The target was the tRNA threonylcarbamoyladenosine biosynthesis protein TsaE from candidate-phyla bacteria, or possibly one domain of it. Its site combined loops, a stretch of strand and part of a helix.

Target sequence: MLYSSKNEQETQQIAKNLSSNLKGGEILALVGNLGAGKTTFIQGLGLSLGIDRVISPTFILMRKYKTKRFSFYHIDLYRLEVNLKEEIKNLGITDIWGKKENVVAIEWADKIKDLLPKNTIWINFKNIKNQERQIEII

Starting minibinder, 74 residues: MTNAERKAAFKRILAIEQRRHLRRFKRLMEKYGDDMYESPEFEQLARDFAAFDAVAQESRKTGDYRLFIELYGN

The two are predicted to dock like this:
């Protein structure tokens, strides 16, 4: 599915519509350049799930939020440059995704593409101009 | 040290410190579980990494690795 978004509010609305289809166990892999709307999208997911405020975990790797329906994990790989696939395994984070009780959203997920299952939902963000974005959900 | 040697040291130290950060994160997960995000240790972890990353990014921007090596090179 390919979407156009004119601003942050439209980006968040696309995320809210996706959120209504989440059943638990989904892995959302967000890919795109800095400022392309990944964190804005996750903020829209969070609002739909009843999370008052999603805070980017860029400097801490991961945040967990409890929702009524599942645990929501927000992971940001932007700042990590070392043997990231090995470190993600050693942290036990691979045990979090794929479980029905969890939904996981991963920013910069292309850094660990080889670790992600085939049923991962890939969300590609492209800057067009100004606040306009193109969002592709595969 | 030559500048080439400083750059190589920067890369080695960066890898060591990022692994140390991830091990600290793992220890907090093991110790506190879901409560880790409310702990003072988690808050300190976040501040430490942000400070580290800021110096690393400035070093890359300028090509001057001396402060980074001085601060993290033990």
């Amino acid at each position: 599915m390919l979407y156009s978004s004119k601003n942050e509010q439209e980006t968040q609305q696309i995320a809210k519509n996706l959120s209504s289809n989440l059943k638990g166990g989904e892995i959302l892999a967000l890919v795109g350049n800095l400022g392309a709307g990944k964190t804005t999208f996750i903020q829209g997911l969070g609002l739909s799930l009843g999370i008052d405020r999603v805070i980017s975990p860029t400097f801490i790797l991961m945040r967990k939020y409890k929702t009524k329906r599942f645990s929501f994990y927000h992971i940001d790989l932007y700042r990590l440059e070392v043997n990231l696939k090995e470190e993600i395994k050693n942290l036990g984070i691979t045990d979090i995704w794929g479980k029905k009780e969890n939904v996981v959203a991963i920013e910069w997920a292309d850094k660990i593409k080889d670790l992600l299952p085939k049923n991962t939902i890939w969300i590609n963000f492209k800057n067009i101009k100004n606040q306009e974005r193109q969002i592709e959900i595969i | 040290m030559t500048n080439a040697e400083r750059k190589a040291a920067f890369k080695r130290i960066l890898a060591i410190e990022q692994r140390r950060h991830l091990r600290r994160f793992k220890r907090l997960m093991e110790k506190y579980g879901d409560d880790m995000y409310e702990s003072p240790e988690f808050e300190q972890l976040a501040r430490d990494f942000a400070a580290f990353d800021a110096v690393a990014q400035e070093s890359r921007k300028t090509g001057d690795y001396r402060l980074f090596i001085e601060l993290y090179g033990n």

The binder's first helix lay against target Ile60 to Met62, Arg79 to Glu81, Glu87, Asn90 and Leu91. The following loop met the target strand around Lys64, and the second helix faced target Phe59, Ile60, Arg79 and Glu81. All structures and binding outcomes were computed with a model, not measured. Each candidate was made from the working design, the best one up to that point.

## Candidate 1: positions 50 and 60

With Ala50 to Tyr and Arg60 to Ala, binding was expected to be weaker than the starting design's. In the second helix, Ala50 had rested on target Phe59, and Arg60 had formed a salt bridge with target Glu81. The candidate could not be placed reliably, so crowding by tyrosine and loss of the charge pair were only possible causes.

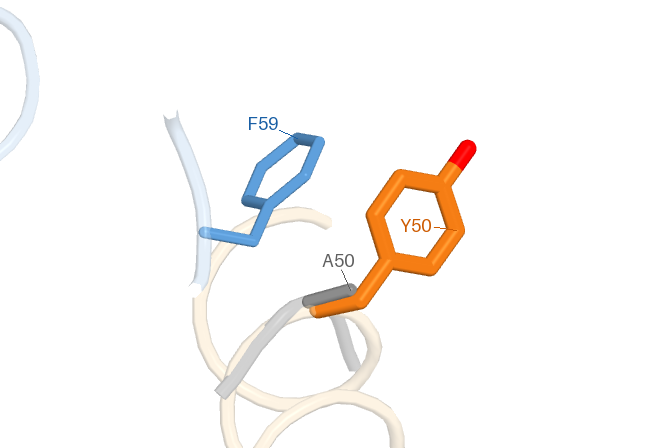
Ala50 to Tyr overlaid on the earlier pose near target Phe59, with the old side chain gray, the new one orange and target residues blue. Each close-up shows one of several predicted models, with close polar atoms joined by dashes; a bond that most other predictions lack is treated as absent in the text.

## Candidate 2: positions 50 and 53

Ala50 to Ile and Asp53 to Tyr roughly matched the working design in predicted binding. Ile50 still touched target Phe59, while Tyr53 stayed against target Arg79 but gave up the salt bridge and the Phe59 contact. That bridge therefore looked replaceable. Neither mutation was kept.

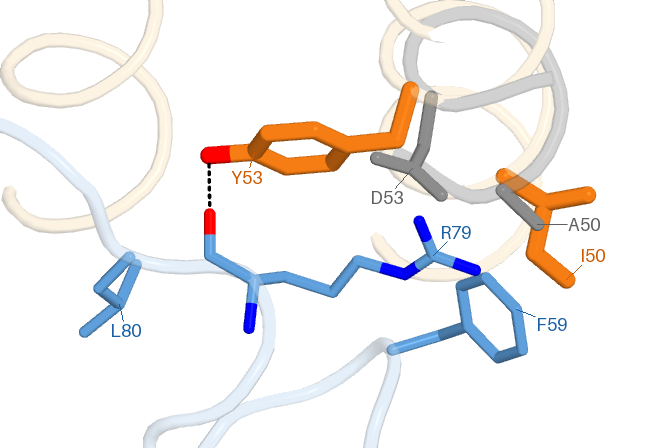
Asp53 to Tyr and Ala50 to Ile, with target Phe59, Arg79 and Leu80.

## Candidate 3: positions 19, 22 and 46

Following Arg19 to Pro, Leu22 to Phe and Ala46 to Leu, the complex was predicted to be less stable. Arg19 had touched target Glu87, Leu22 had nestled among target Leu80, Glu87 and Leu91, and Ala46 had grazed the site. No dependable pose emerged. Proline may have disturbed the first helix, or the larger side chains may not have fitted.

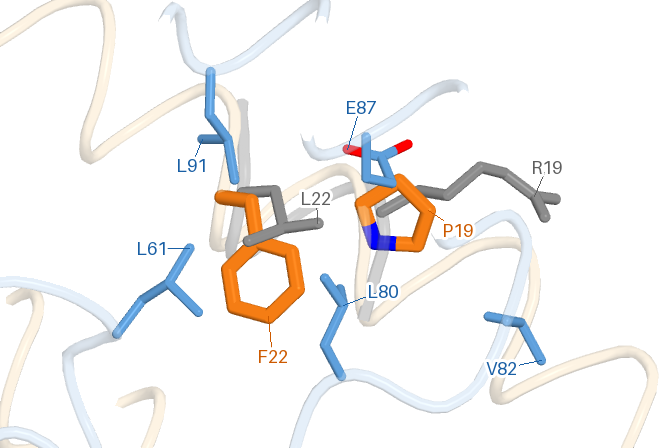
Leu22 to Phe and Arg19 to Pro, with target Leu80, Glu87 and Leu91.

## Candidate 4: positions 22 and 53

Carrying Leu22 to His and Asp53 to Tyr, the candidate was modelled as a weaker binder than the working design. Its placement was uncertain. Since Tyr53 had been tolerated in candidate 2, suspicion fell on the polar histidine, which replaced a hydrophobic partner of target Leu80 and Leu91.

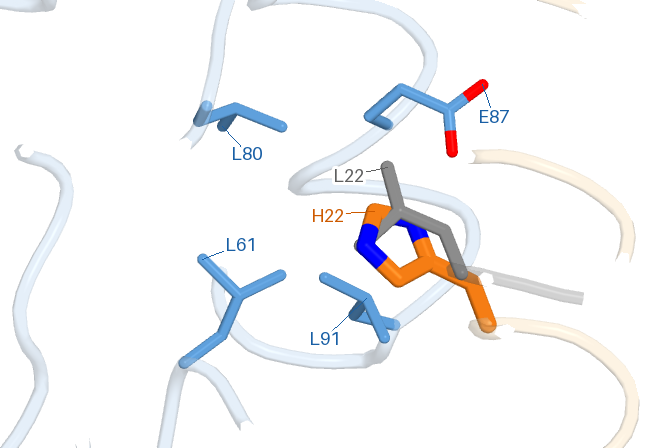
Leu22 to His, with target Leu61, Leu80, Glu87 and Leu91.

## Candidate 5: positions 19 and 42

With Arg19 to His and Phe42 to Ala, predicted engagement of the target intensified. In the first helix, His19 added a hydrogen bond to target Glu87, which arginine had only leaned on. In the second, Ala42 largely withdrew from target Ile60, while binder His21 gained contact with that residue and a hydrogen bond to its backbone. Removing the ring may have let the binder settle differently, though neither mutation was tested alone. Both entered the working design.

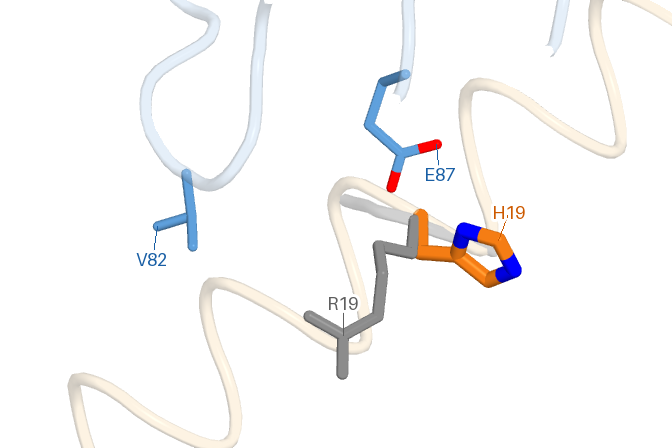
Arg19 to His, with target Val82 and Glu87.

## Candidate 6: positions 18, 34 and 36

For Gln18 to His, Asp34 to Trp and Met36 to Phe, binding was expected to be far weaker than the working design's. Gln18 had hydrogen-bonded to the backbone of target Glu81 and Val82. In the binder's loop, Asp34 had paired with target Lys64, and Met36 had skimmed target Ile60. Tryptophan could not supply that charge pair, but without a trustworthy pose the cause stayed open.

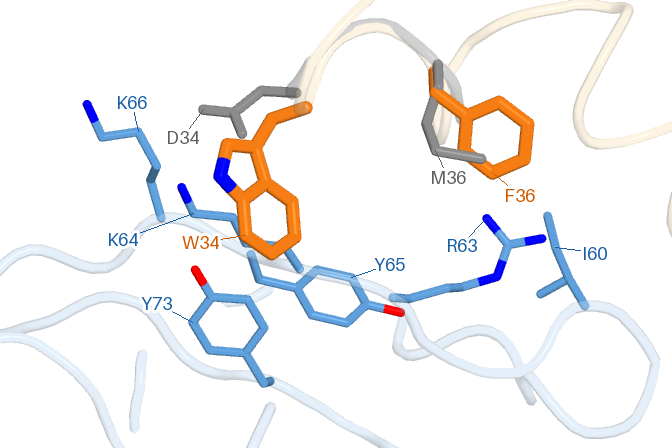
Asp34 to Trp and Met36 to Phe overlaid on the earlier pose, with target Ile60, Arg63 and Lys64.

## Candidate 7: positions 37, 49 and 60

Tyr37 to His, Phe49 to Tyr and Arg60 to Ala fell far short of the working design in predicted binding. Tyr37 had stretched from the loop along target Met62 to Lys64, bonding to the Met62 backbone. Phe49 had touched target Phe59 and Leu80, and Arg60 had paired with target Glu81. No pose was convincing, perhaps because several anchors changed together.

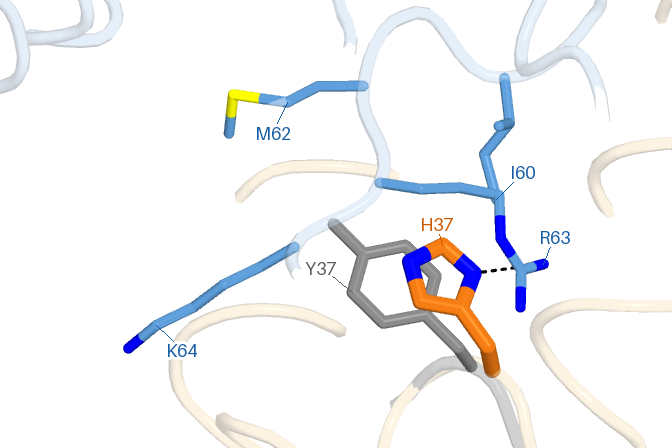
Tyr37 to His, with target Ile60, Met62, Arg63 and Lys64.

## Candidate 8: positions 14 and 25

After Leu14 to His and Phe25 to Leu, both in the first helix, the modelled complex was less stable. His14 met target Glu81 more fully than leucine had. Leu25 kept target Ile60 and Leu61 but lost Met62, which binder Met29 picked up, and binder His21 and Tyr37 let go of Ile60. The larger ring may have helped seat this region.

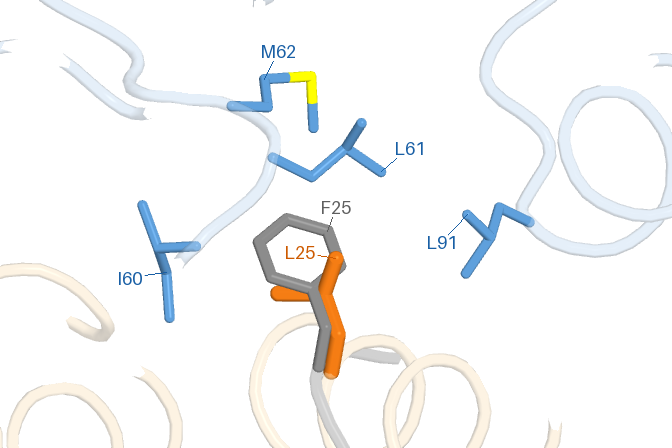
Phe25 to Leu, with target Ile60, Leu61, Met62 and Leu91.

## Candidate 9: positions 10, 14 and 46

Carrying Phe10 to Ala, Leu14 to Phe and Ala46 to Gly, the candidate was predicted to bind more strongly than the working design. Phe14 lay against target Glu81, which leucine had scarcely reached, and position 10 stayed off the interface. Gly46 eased away from target Phe59, whose backbone gained a hydrogen bond from binder His21. The broader ring or the extra room could have helped. All three mutations were carried forward.

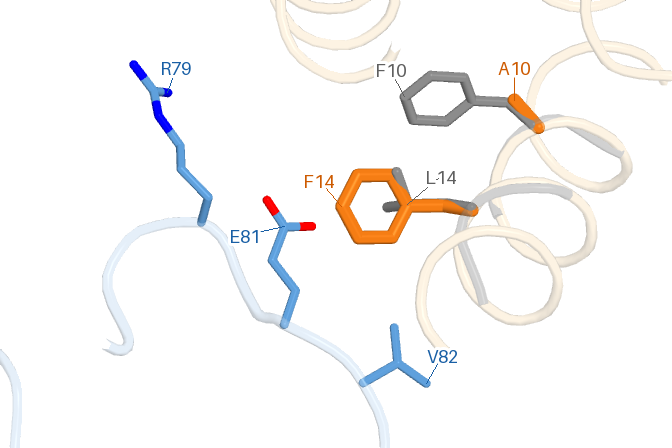
Leu14 to Phe and Phe10 to Ala, with target Arg79, Glu81 and Val82.

## Candidate 10: positions 14 and 60

With Phe14 to Tyr and Arg60 to Lys, computed engagement waned. Tyr14 added a hydrogen bond to the backbone of target Arg79, and Lys60 kept the salt bridge to target Glu81. Binder Gln57 also bonded to Glu81, but binder Asp53 now lay close to that same acid, so repulsion may have outweighed the gains.

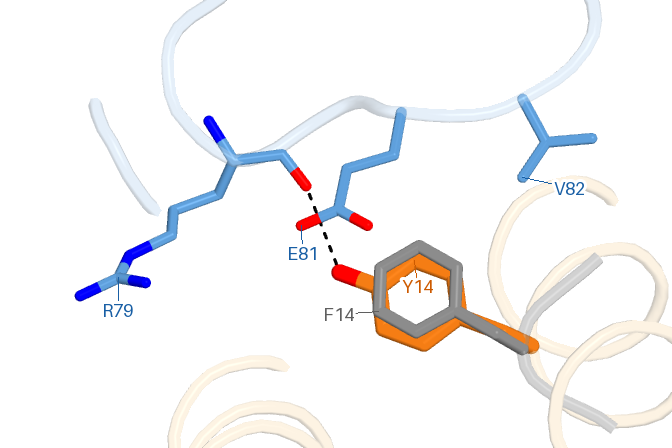
Phe14 to Tyr, with target Arg79, Glu81 and Val82.

## Candidate 11: positions 18 and 22

For Gln18 to Trp and Leu22 to Gly, binding was expected to be far weaker than the working design's. The pose was unresolved. Tryptophan probably could not reproduce glutamine's bonds to the backbone of target Glu81 and Val82, while glycine, a poor helix former, offered target Leu80 and Leu91 no side chain.

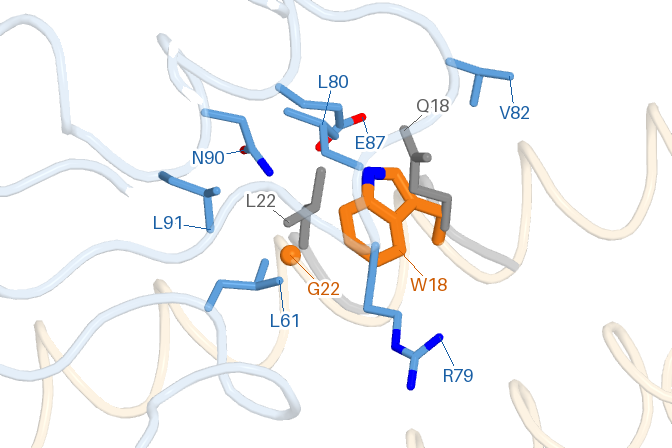
Gln18 to Trp and Leu22 to Gly, with target Leu80, Val82, Glu87 and Leu91.

## Candidate 12: positions 17, 53 and 56

Glu17 to Gln, Asp53 to Phe and Ala56 to Leu outperformed the working design in predicted binding. Phe53 lay against target Arg79, without aspartate's salt bridge or its contact with target Phe59. Positions 17 and 56 made no lasting contact before or after. An aromatic face can suit arginine, and shedding negative charge may have eased the approach to target Glu81, but the contacts alone did not explain the gain. All three mutations were kept.

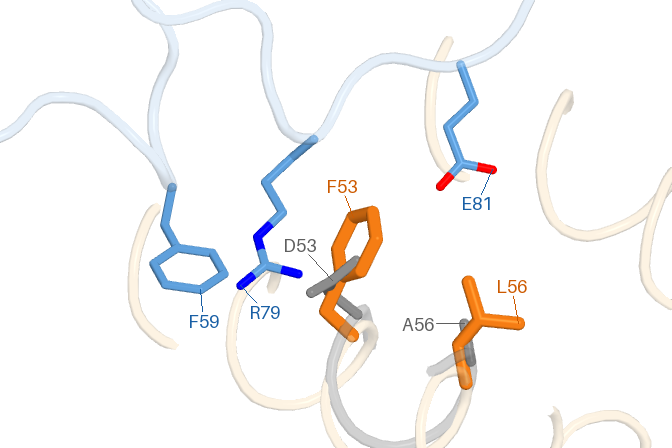
Asp53 to Phe and Ala56 to Leu, with target Phe59, Arg79 and Glu81.

## Candidate 13: positions 14, 34 and 49

Following Phe14 to Tyr, Asp34 to Ala and Phe49 to Leu, the complex was predicted to be much less stable. Tyr14 again bonded to the backbone of target Arg79. However, Ala34 lost the salt bridge to target Lys64, Leu49 no longer reached Arg79, and binder His21 released target Phe59 and Ile60. The added bond apparently could not compensate.

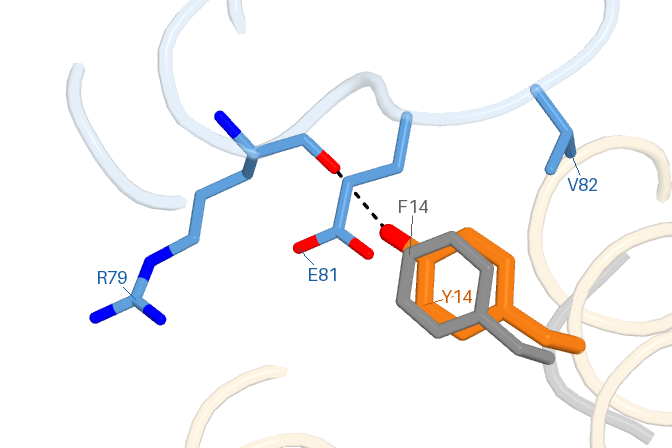
Phe14 to Tyr, with target Arg79, Glu81 and Val82.

## Candidate 14: positions 45, 49 and 60

Carrying Leu45 to His, Phe49 to Tyr and Arg60 to Glu in its second helix, the candidate was modelled as a far weaker binder. His45 lost leucine's contact with target Ile60, while Tyr49 stayed on target Phe59 and bonded to the backbone of target Arg79. Glu60 lost the salt bridge to target Glu81, which its reversed charge would tend to repel.

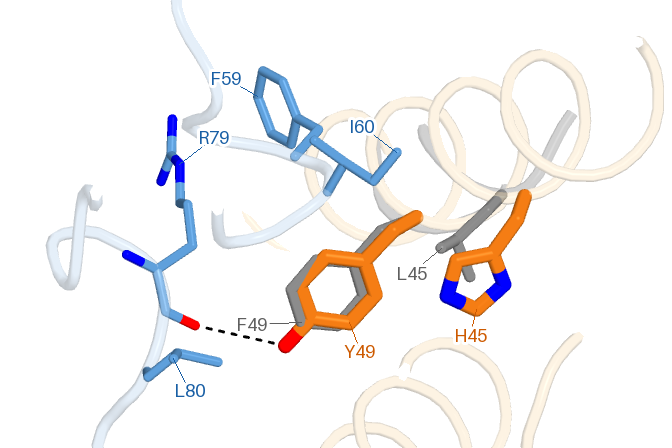
Phe49 to Tyr and Leu45 to His, with target Phe59, Ile60, Arg79 and Leu80.

## Candidate 15: positions 37, 49 and 60

With Tyr37 to Gln, Phe49 to Val and Arg60 to His, predicted engagement dropped sharply. Gln37 lost target Ile60 and Met62 and shifted its backbone bond to target Lys64. Val49 retained phenylalanine's partners, but His60 left target Glu81, and binder His21 lost its backbone bonds. Thinner coverage of the strand and the missing polar links plausibly contributed.

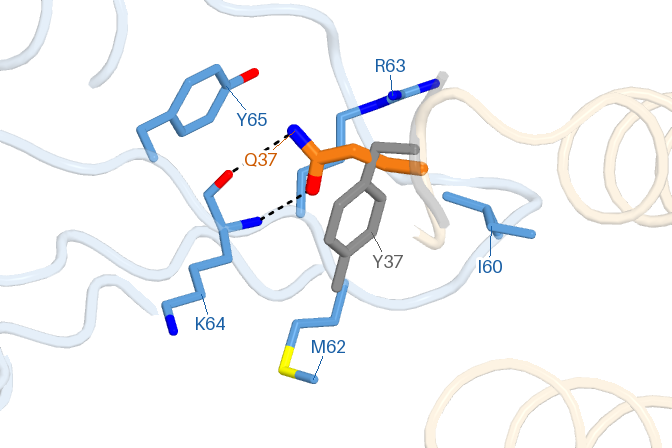
Tyr37 to Gln, with target Ile60, Met62, Arg63 and Lys64.

## Candidate 16: positions 14, 26 and 60

For Phe14 to Val, Lys26 to Arg and Arg60 to Val, binding was expected to be far weaker than the working design's. Like lysine, Arg26 bonded to the backbone of target Asn90 and touched target Leu91. The short valines were the likelier cause, since Val14 lost target Glu81 and Val82, and Val60 lost the salt bridge.

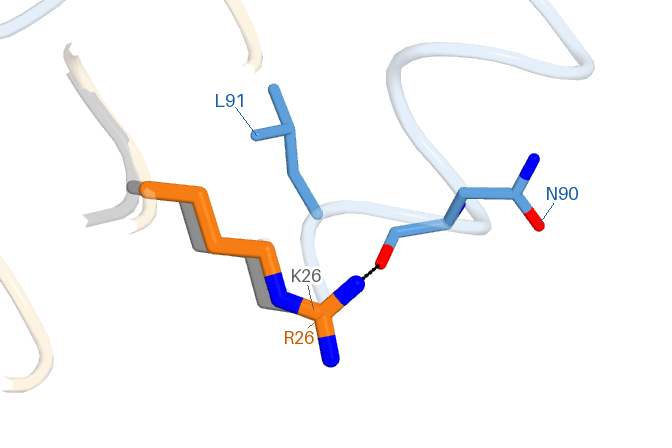
Lys26 to Arg, with target Asn90 and Leu91.

## Candidate 17: positions 14, 42 and 46

Phe14 to Leu, Ala42 to Phe and Gly46 to Ala, all returns to starting residues, underperformed the working design in predicted binding. Leu14 still touched target Glu81 and Val82, and position 46 remained marginal. Phe42 regained target Ile60 as binder Tyr37 and Leu45 lost it, suggesting competition for that surface.

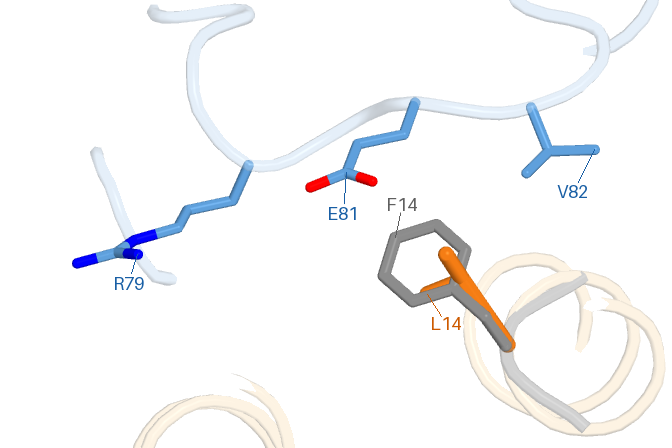
Phe14 to Leu, with target Arg79, Glu81 and Val82.

## The resulting design

Candidate 12 was the best overall, with predicted binding far stronger than the starting design's. It combined Phe10 to Ala, Leu14 to Phe, Glu17 to Gln, Arg19 to His, Phe42 to Ala, Ala46 to Gly, Asp53 to Phe and Ala56 to Leu.

Final sequence: MTNAERKAAAKRIFAIQQHRHLRRFKRLMEKYGDDMYESPEAEQLGRDFAAFFAVLQESRKTGDYRLFIELYGN

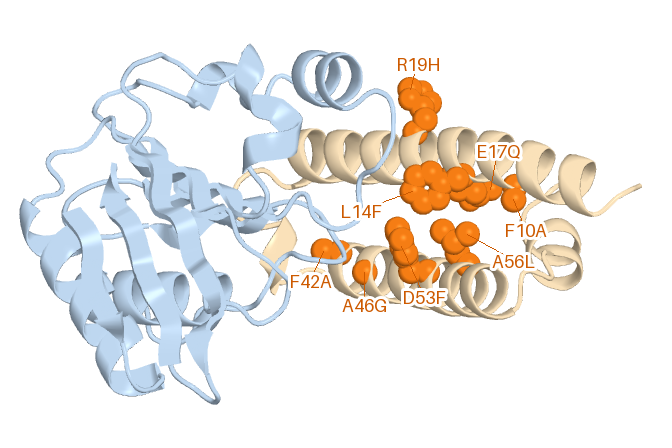
The whole final complex, with the target pale blue, the binder pale orange and side chains that differ from the start as orange spheres.

## What the predictions favored

Because mutations always came in groups, these preferences were inferred. On the binder's first helix, the predictions favored a hydrophobic center, with Leu22 among target Leu61, Leu80 and Leu91 and Phe25 on target Leu61 and Met62. Around it, Phe14 covered target Glu81 and Val82, His19 bonded to target Glu87, and polar Gln18, His21 and Lys26 bonded to the target's backbone.

In the loop, they favored acidic Asp34 opposite target Lys64 and aromatic Tyr37 along the strand. On the second helix, they favored Leu45 on target Ile60, Phe49 on target Phe59 and Arg79, Phe53 on that same arginine, small residues at 42 and 46, and long, positive Arg60 opposite target Glu81.

Every candidate that replaced binder Gln18, Leu22, Asp34, Tyr37, Phe49 or Arg60 was predicted to bind more weakly. The predictions also argued against proline in the first helix, acids near target Glu81, and changes that added a hydrogen bond while giving up established packing or charge pairs.